# Tuning a nanobody against a DUF2917 family protein

The target was a DUF2917 family protein from Betaproteobacteria.

Target sequence, possibly one domain of the protein: MSTCREMTLRDGEILSLSHARGREITVLAGRLWITEEASNDDVWLEAGQHANLSGDGLAVIESVGASCVEIH

Starting nanobody, numbered sequentially: QVQLVESGGGLVQPGGSLRLSCAASGFTINDAQMYWVRQAPGKGPEWLSHMYSRSDYTKYTDSVKGRFTISRDNAKNTLYLQMNSLKPDDTAVYYCVAKLRSRPGVAYWGQGTQVTVSS

Modelled complex:
Amino acid sequence: MSTCREMTLRDGEILSLSHARGREITVLAGRLWITEEASNDDVWLEAGQHANLSGDGLAVIESVGASCVEIH
Amino acid sequence: QVQLVESGGGLVQPGGSLRLSCAASGFTINDAQMYWVRQAPGKGPEWLSHMYSRSDYTKYTDSVKGRFTISRDNAKNTLYLQMNSLKPDDTAVYYCVAKLRSRPGVAYWGQGTQVTVSS
């Protein structure tokens, strides 16, 4: 991840977003495990994938391995 | 391998309390998404509470907010549900559910423990 200009997350690192609706997460490298307060479904994102957060509450993002991510 | 064993269920009067336990083996509960789910006769499963992986964040469905508390003891690898102010409508089989970092898309279920709230 030494070339990541956006946001680098270490393995197991947690990032939380309040009032997440409308935010988009793009994985440039690595893998994310995302759980939203509004949903019981977990979402897995691989490199090159993105997801739009739809819940109005907390979204918890866990890095599985090191990752490089953009959050819009 | 992965095992979840619930205990602590029983018969209790309305207004009473129970604490459910879920002993986990084969994985570290702090690294998993942990849930309590109940199923009453003739109804679909109701996902009650979520203890988030690697954090202290928790979530509750509206029907149990303020009455039920999820907690985790990492040293004992055990998940708990403290249930207060129990009502007849809380009568159900209660399940512990885990989703693991190592098994995307897989949910592990315990055998369940019966809770009956009746006069």

Every structure and outcome here came from a prediction, and none was measured in a lab.

Mutant 1. The nanobody's CDR2 loop took two substitutions, Y to F at positions 52 and 57. Y52 had packed against the target's T35 and V60 and hydrogen-bonded to the E37 backbone, while Y57 had bonded to S16 and rested on S16, L58 and V60. The mutant underperformed the baseline, still the starting design, in silico. F52 kept its packing, but F57 now touched only E37 and L58. Phenylalanine lacks tyrosine's hydroxyl, and here the two lost hydrogen bonds apparently went uncompensated.

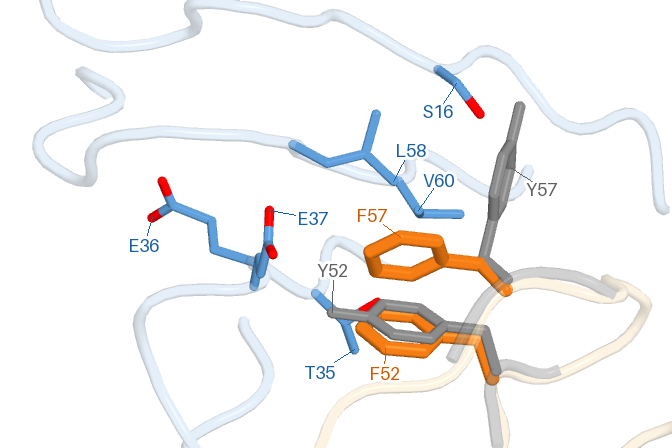
Y to F at positions 52 and 57 near the target's S16, T35, E37, L58 and V60, with old side chains gray, new ones orange and target residues blue. Dashes in these pictures mark polar contacts in a single prediction; the text counts only contacts that most of the models share.

Mutant 2. This combined Y to V at position 52, K to L at 59 and K to R at 99. Beside Y52 in CDR2, K59 had hydrogen-bonded to the target's E37, S39 and N40. In CDR3, K99 had bonded to the target's N40 backbone and formed a salt bridge with D42. The predicted loss was large, and no reliable complex emerged. Valine is much smaller than tyrosine and leucine's side chain cannot hydrogen-bond, but no single cause could be isolated.

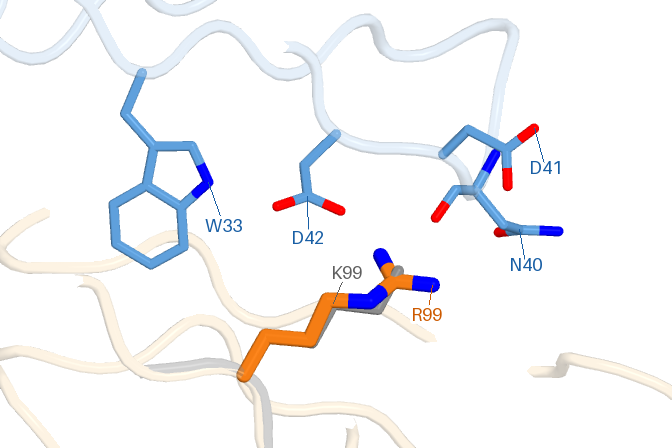
K to R at position 99, overlaid on the baseline pose near the target's N40, D41 and D42.

Mutant 3. Q to H at position 33 came with K to R at 99 and L to I at 100. In CDR1, Q33 had lain against the target's W33 and T35. K99 had paired with its D42, and L100 had grazed its W33 and W44. The mutant underperformed badly in silico, leaving the binding mode uncertain. The arginine kept the positive charge, so a poor fit of the rigid histidine or branched isoleucine was one possibility.

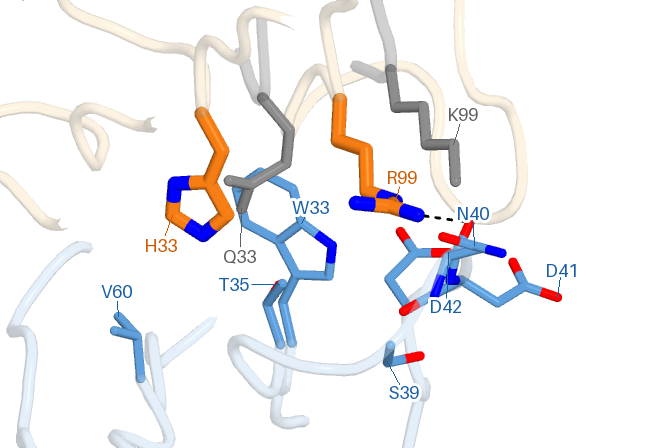
Q to H at position 33 and K to R at 99, with the target's W33, T35, N40 and D42.

Mutant 4. I to V at position 29, a CDR1 residue with no lasting target contact, accompanied Y to F at 52, over the target's T35 and V60. A large predicted loss followed, without a dependable pose. The contacts did not explain so steep a fall, though I29 may have supported its loop from within.

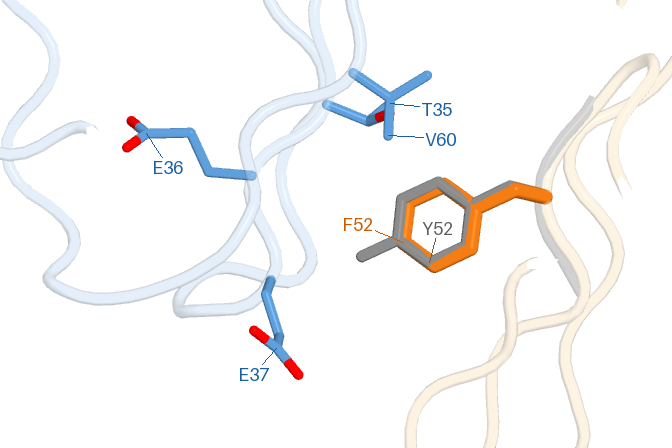
Y to F at position 52, overlaid on the baseline pose near the target's T35, E37 and V60.

Mutant 5. Y to F at position 52 was paired with D to S at 56, a CDR2 residue that had no regular contact with the target. This pair fell far below the baseline in silico. F52 still covered the target's T35 and V60 but lacked the bond to E37, and S56 found no steady partner. The nanobody's R54 also stopped packing on the target's I14 and E62, and Y57 lost its bond to S16, suggesting that the loop had shifted.

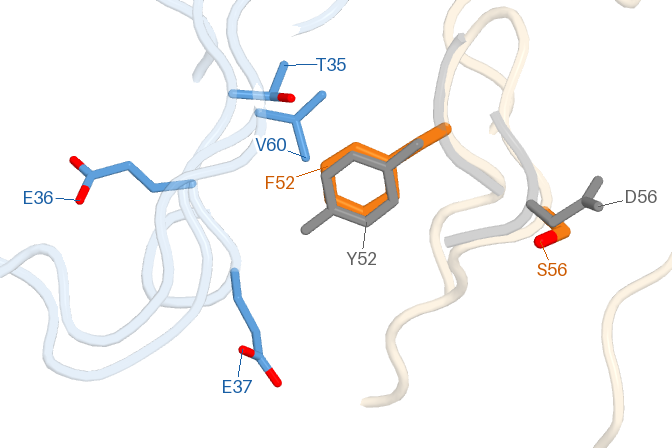
Y to F at position 52 and D to S at 56, with the target's T35, E37 and V60.

Mutant 6. The substitutions were D to E at position 31, L to R at 100 and P to F at 104. D31 and L100 had only brushed the target's W33, whereas P104 in CDR3 had packed against its W44. The result was a heavy predicted loss with no trustworthy pose. Proline's compact ring sits well on tryptophan, and phenylalanine may have been too bulky there.

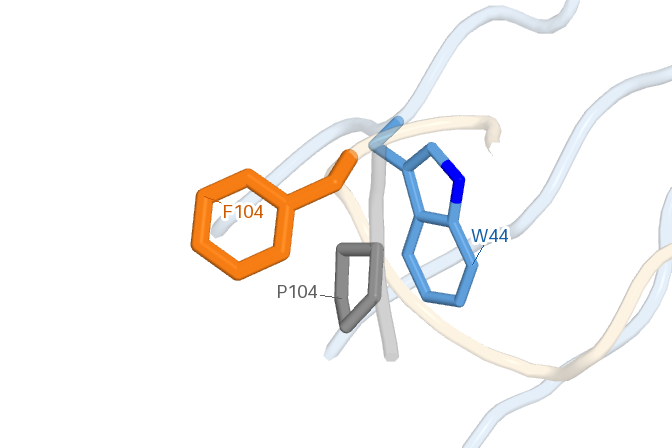
P to F at position 104, beside the target's W44.

Mutant 7. Y to F at position 57, facing the target's S16, L58 and V60, joined K to Y at 99, facing its N40 and D42. The mutant strongly underperformed in silico and could not be placed reliably. Tyrosine cannot form a salt bridge, so leaving the target's D42 without a positive partner was a plausible cause.

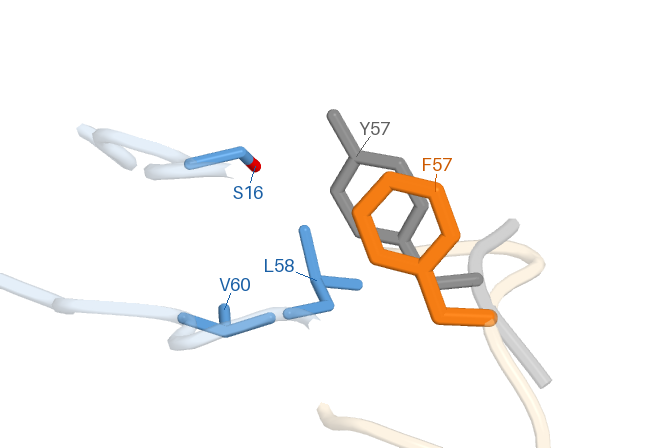
Y to F at position 57, with the target's S16, L58 and V60.

Mutant 8. Q to Y at position 33 changed the residue on the target's W33 and T35, and Y to M at 57 changed the one on its S16, L58 and V60. The predicted loss was again large, with the pose unresolved. Tyrosine might have crowded the first site, or flexible methionine might have covered the second less well than a flat ring.

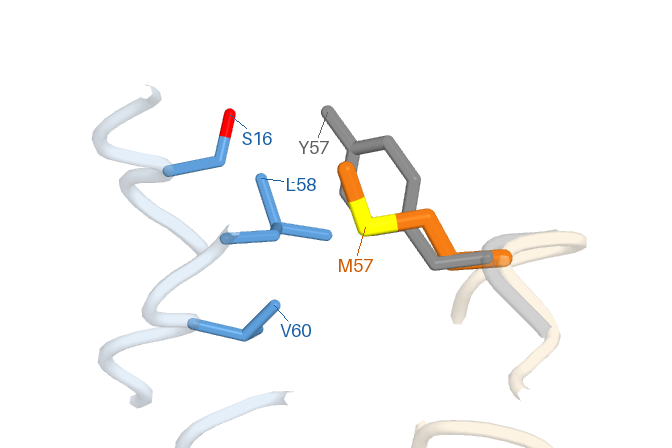
Y to M at position 57, overlaid on the baseline pose near the target's S16, L58 and V60.

Mutant 9. Q to E at position 33, against the target's W33 and T35, came with R to G at 54. R54 had bonded to the target's G12 backbone, packed on G12, I14 and E62, and made a salt bridge with E62. The mutant underperformed by a wide margin in silico and had no convincing pose. Removing a positive side chain and adding a negative one probably suited this acidic target poorly.

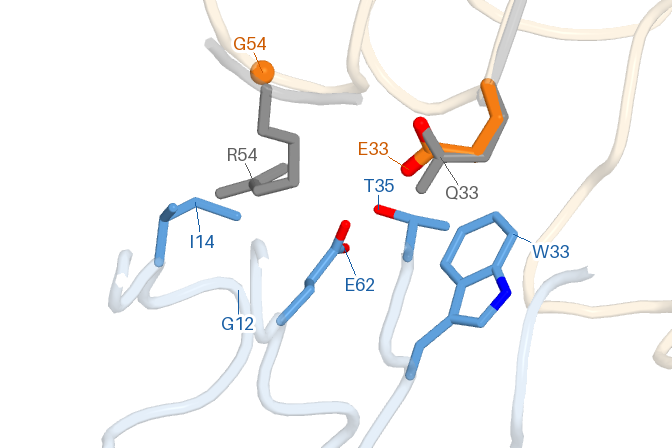
Q to E at position 33 and R to G at 54, overlaid on the baseline pose near the target's G12, I14, W33 and E62.

Mutant 10. This one carried D to S at position 31, S to H at 53 and R to K at 54. D31 had skimmed the target's W33, while S53 and R54 had both engaged its E62. A steep predicted loss resulted, and the placement was uncertain. Histidine may not have fitted serine's small space, and lysine offers fewer hydrogen-bonding options than arginine.

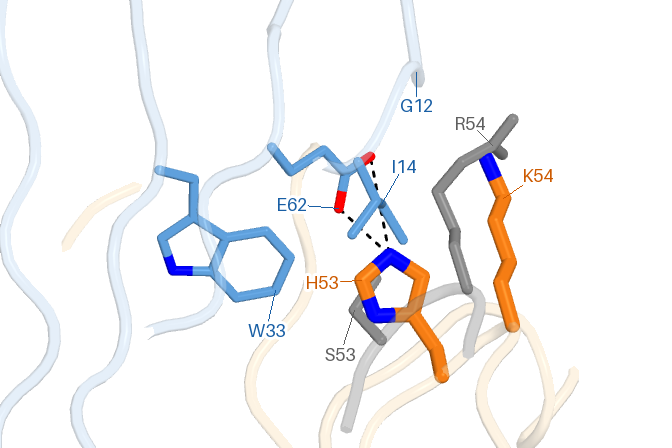
S to H at position 53 and R to K at 54, with the target's G12, I14 and E62.

Mutant 11. Y to F at position 57 was combined with R to G at 101 and P to K at 104. Y57 had bonded to the target's S16, and P104 had rested on its W44. R101 in CDR3 had formed salt bridges with the target's D11 and E62, packed on W33 and bonded to the S63 backbone. The mutant fared far worse in silico, yielding no credible complex. Glycine could replace none of that arginine's side-chain contacts, making it a likely contributor.

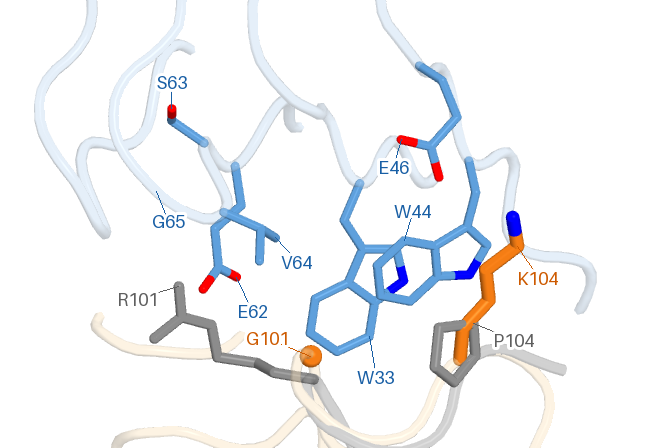
R to G at position 101 and P to K at 104, with the target's W33, W44, E62 and S63.

Mutant 12. Y to S at position 52 and P to V at 104 replaced the rings lying on the target's T35 and V60 and on its W44, respectively. The predicted loss was severe, with no settled pose. Serine probably left V60 poorly covered, and valine may have loosened a loop that proline had stiffened.

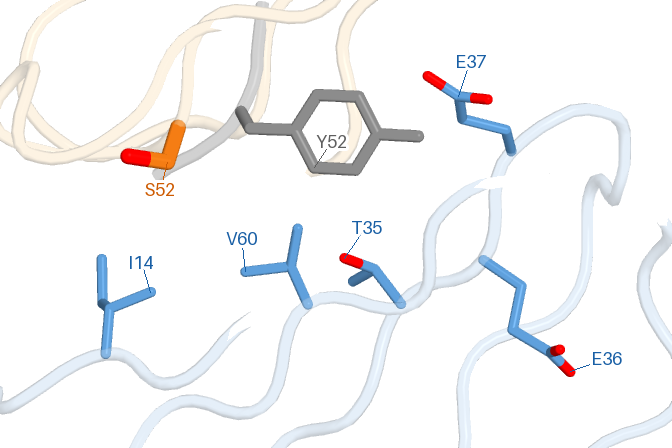
Y to S at position 52, with the target's T35, E37 and V60.

Mutant 13. Y to E at position 52, next to the target's T35, E37 and V60, came with G to D at 105, which had lightly touched its W44. The mutant greatly underperformed in silico and lacked a clear binding mode. Both substitutions added negative charge, and E52 would presumably have been unwelcome between a hydrophobic valine and acidic neighbors.

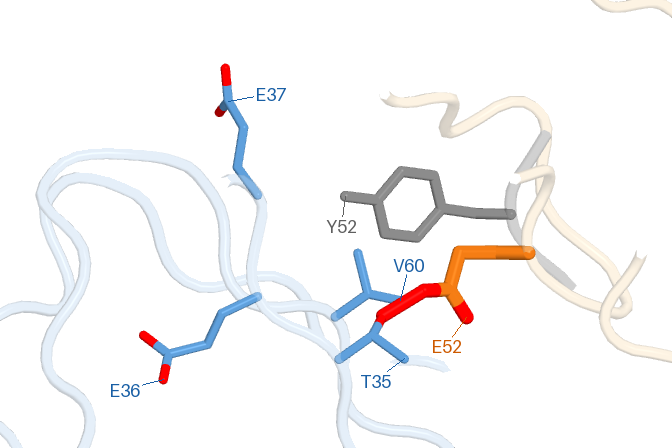
Y to E at position 52, with the target's T35, E36, E37 and V60.

Mutant 14. CDR2 received D to S at position 56, Y to F at 57 and K to S at 59. D56 had lacked a steady partner, Y57 had bonded to the target's S16, and K59 had bonded to its E37, S39 and N40. The mutant outperformed the baseline in silico and replaced it, carrying all three substitutions forward. F57 packed on the target's S16, L58 and V60, S59 simply touched E37, and S56 stayed unengaged. The contacts did not explain the gain, since hydrogen bonds were lost. The first two substitutions had each appeared in losing mutants, so S59 or the combination may have mattered.

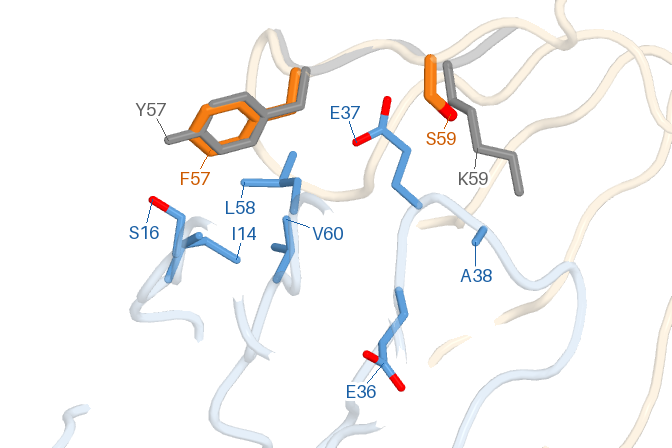
Y to F at position 57 and K to S at 59, with the target's S16, E37, L58 and V60.

Mutant 15. K to D at position 99 and L to Y at 100 altered the lysine paired with the target's D42 and the leucine at the edge of its W33 and W44. Against the new baseline this was a large predicted loss, with no reliable pose. An aspartate facing the target's D41 and D42 would likely have turned attraction into repulsion.

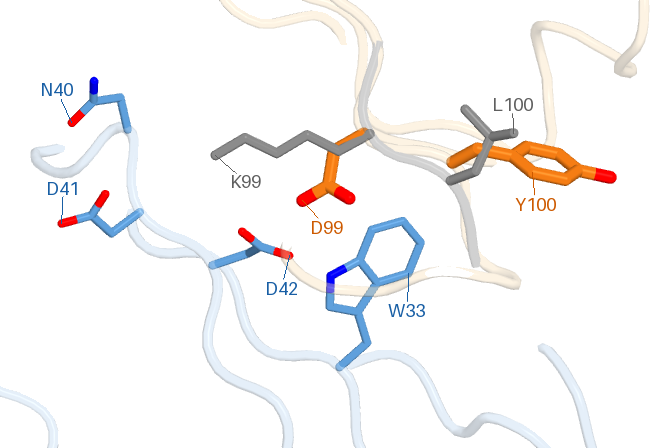
K to D at position 99 and L to Y at 100, overlaid on the baseline pose near the target's W33, D41 and D42.

Mutant 16. Y to H at position 35 joined S to H at 59 and K to V at 99. Y35 had just reached the target's T35 and N40, S59 had touched its E37, and K99 had engaged its N40 and D42. The mutant underperformed sharply in silico and its pose was doubtful. As with tyrosine and aspartate, the missing positive charge at 99 was a reasonable suspect.

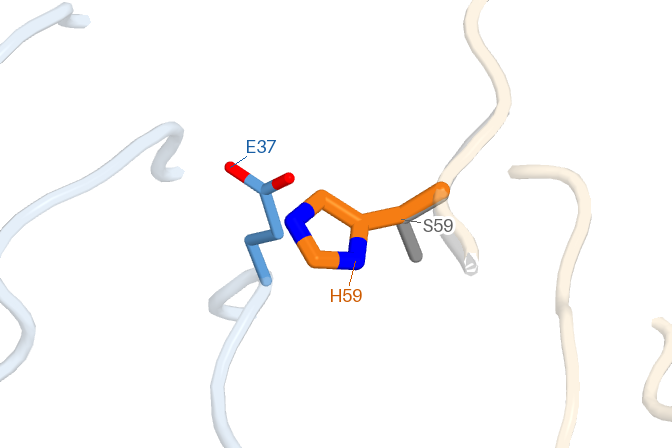
S to H at position 59, overlaid on the baseline pose beside the target's E37.

Mutant 17. Y to F at position 52 came with R to P at 103 in CDR3. Y52 had packed on the target's T35 and V60 and bonded to E37, while R103 had no consistent contact. This produced a predicted gain, and both substitutions entered the baseline. F52 lost the hydrogen bond but extended its packing to the target's E36 and L58. P103 stayed clear of the target, though the nearby R101 gained contact with the target's V64. F52 had featured in three losses, so the remodelled CDR2 may have accommodated it better, or the change in CDR3 may have supplied the gain.

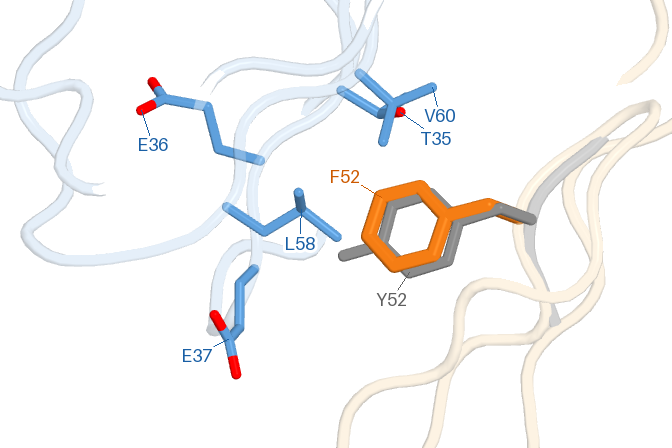
Y to F at position 52, with the target's T35, E36, L58 and V60.

Mutant 18. S to G at position 53 and R to Y at 101 changed two partners of the target's E62. R101 had also reached its D11, W33, S63 and V64. The predicted loss was large, and the complex was poorly defined. Tyrosine might have packed on W33, but it could not bridge two acids, and glycine removed the serine hydroxyl too.

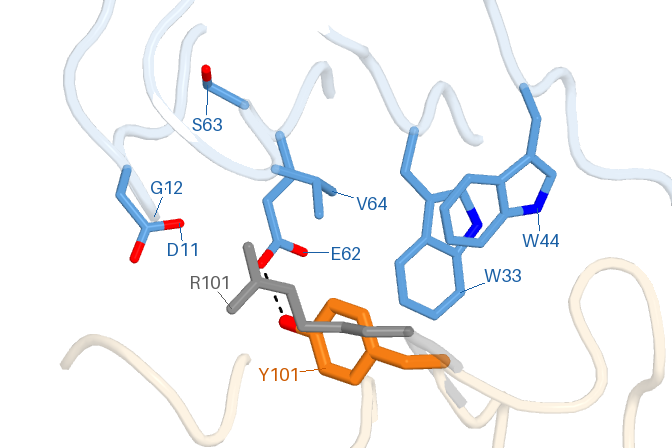
R to Y at position 101, with the target's D11, W33, E62 and V64.

Mutant 19. K to R at position 99 was paired with P to G at 103. K99 had held the target's N40 backbone and D42, and P103 had no stable contact. The mutant outperformed the baseline in silico, and both substitutions were kept. R99 retained the bond to the target's N40, formed salt bridges with both D41 and D42, and packed on D42. G103 lightly brushed the target's R31 and W44. Arginine's broad charged group plausibly suited the adjacent aspartates, although the glycine may have contributed. The losses in mutants 2 and 3, which also carried R99, might therefore have reflected their other substitutions or the earlier background.

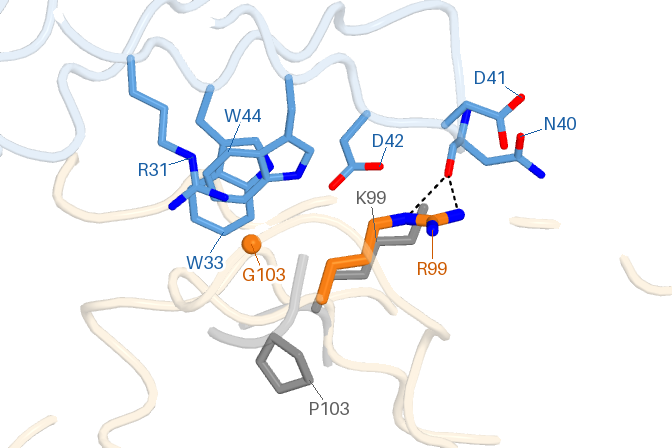
K to R at position 99 and P to G at 103, with the target's R31, N40, D41, D42 and W44.

Mutant 19 was the best design overall, with a confidently modelled interface and a large predicted gain over the start. It differed by Y to F at positions 52 and 57, D to S at 56, K to S at 59, K to R at 99 and R to G at 103.

Final sequence: QVQLVESGGGLVQPGGSLRLSCAASGFTINDAQMYWVRQAPGKGPEWLSHMFSRSSFTSYTDSVKGRFTISRDNAKNTLYLQMNSLKPDDTAVYYCVARLRSGPGVAYWGQGTQVTVSS

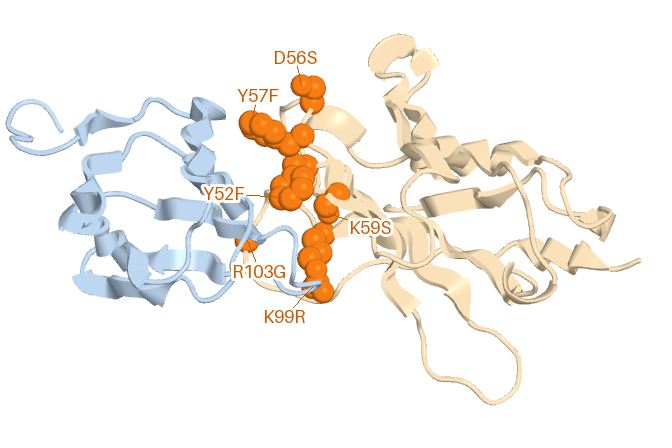
The final complex, with the target pale blue, the nanobody pale orange and side chains that differ from the start shown as orange spheres.

The predictions favored a nanobody that met this target's acidic residues with positive charge. R54 paired with the target's E62, R101 with its D11 and E62, and R99 with its D41 and D42. They also favored aromatic rings at nanobody positions 52 and 57, covering the target's L58 and V60. Tyrosine's hydroxyls proved dispensable, but only in some combinations.

Around that core, the favored design had small serines at 53 and 59, against the target's E62 and E37. Q33 lay on the target's W33 and T35, H50 on its T35, framework W47 on its N40, and P104 on its W44.

The predictions argued against removing the positive charge at 54, 99 or 101, abandoning the rings at 52 and 57, adding acidic side chains at the interface, or replacing Q33, S53 or P104. Every mutant carried several substitutions, so these preferences remained inferences from combinations.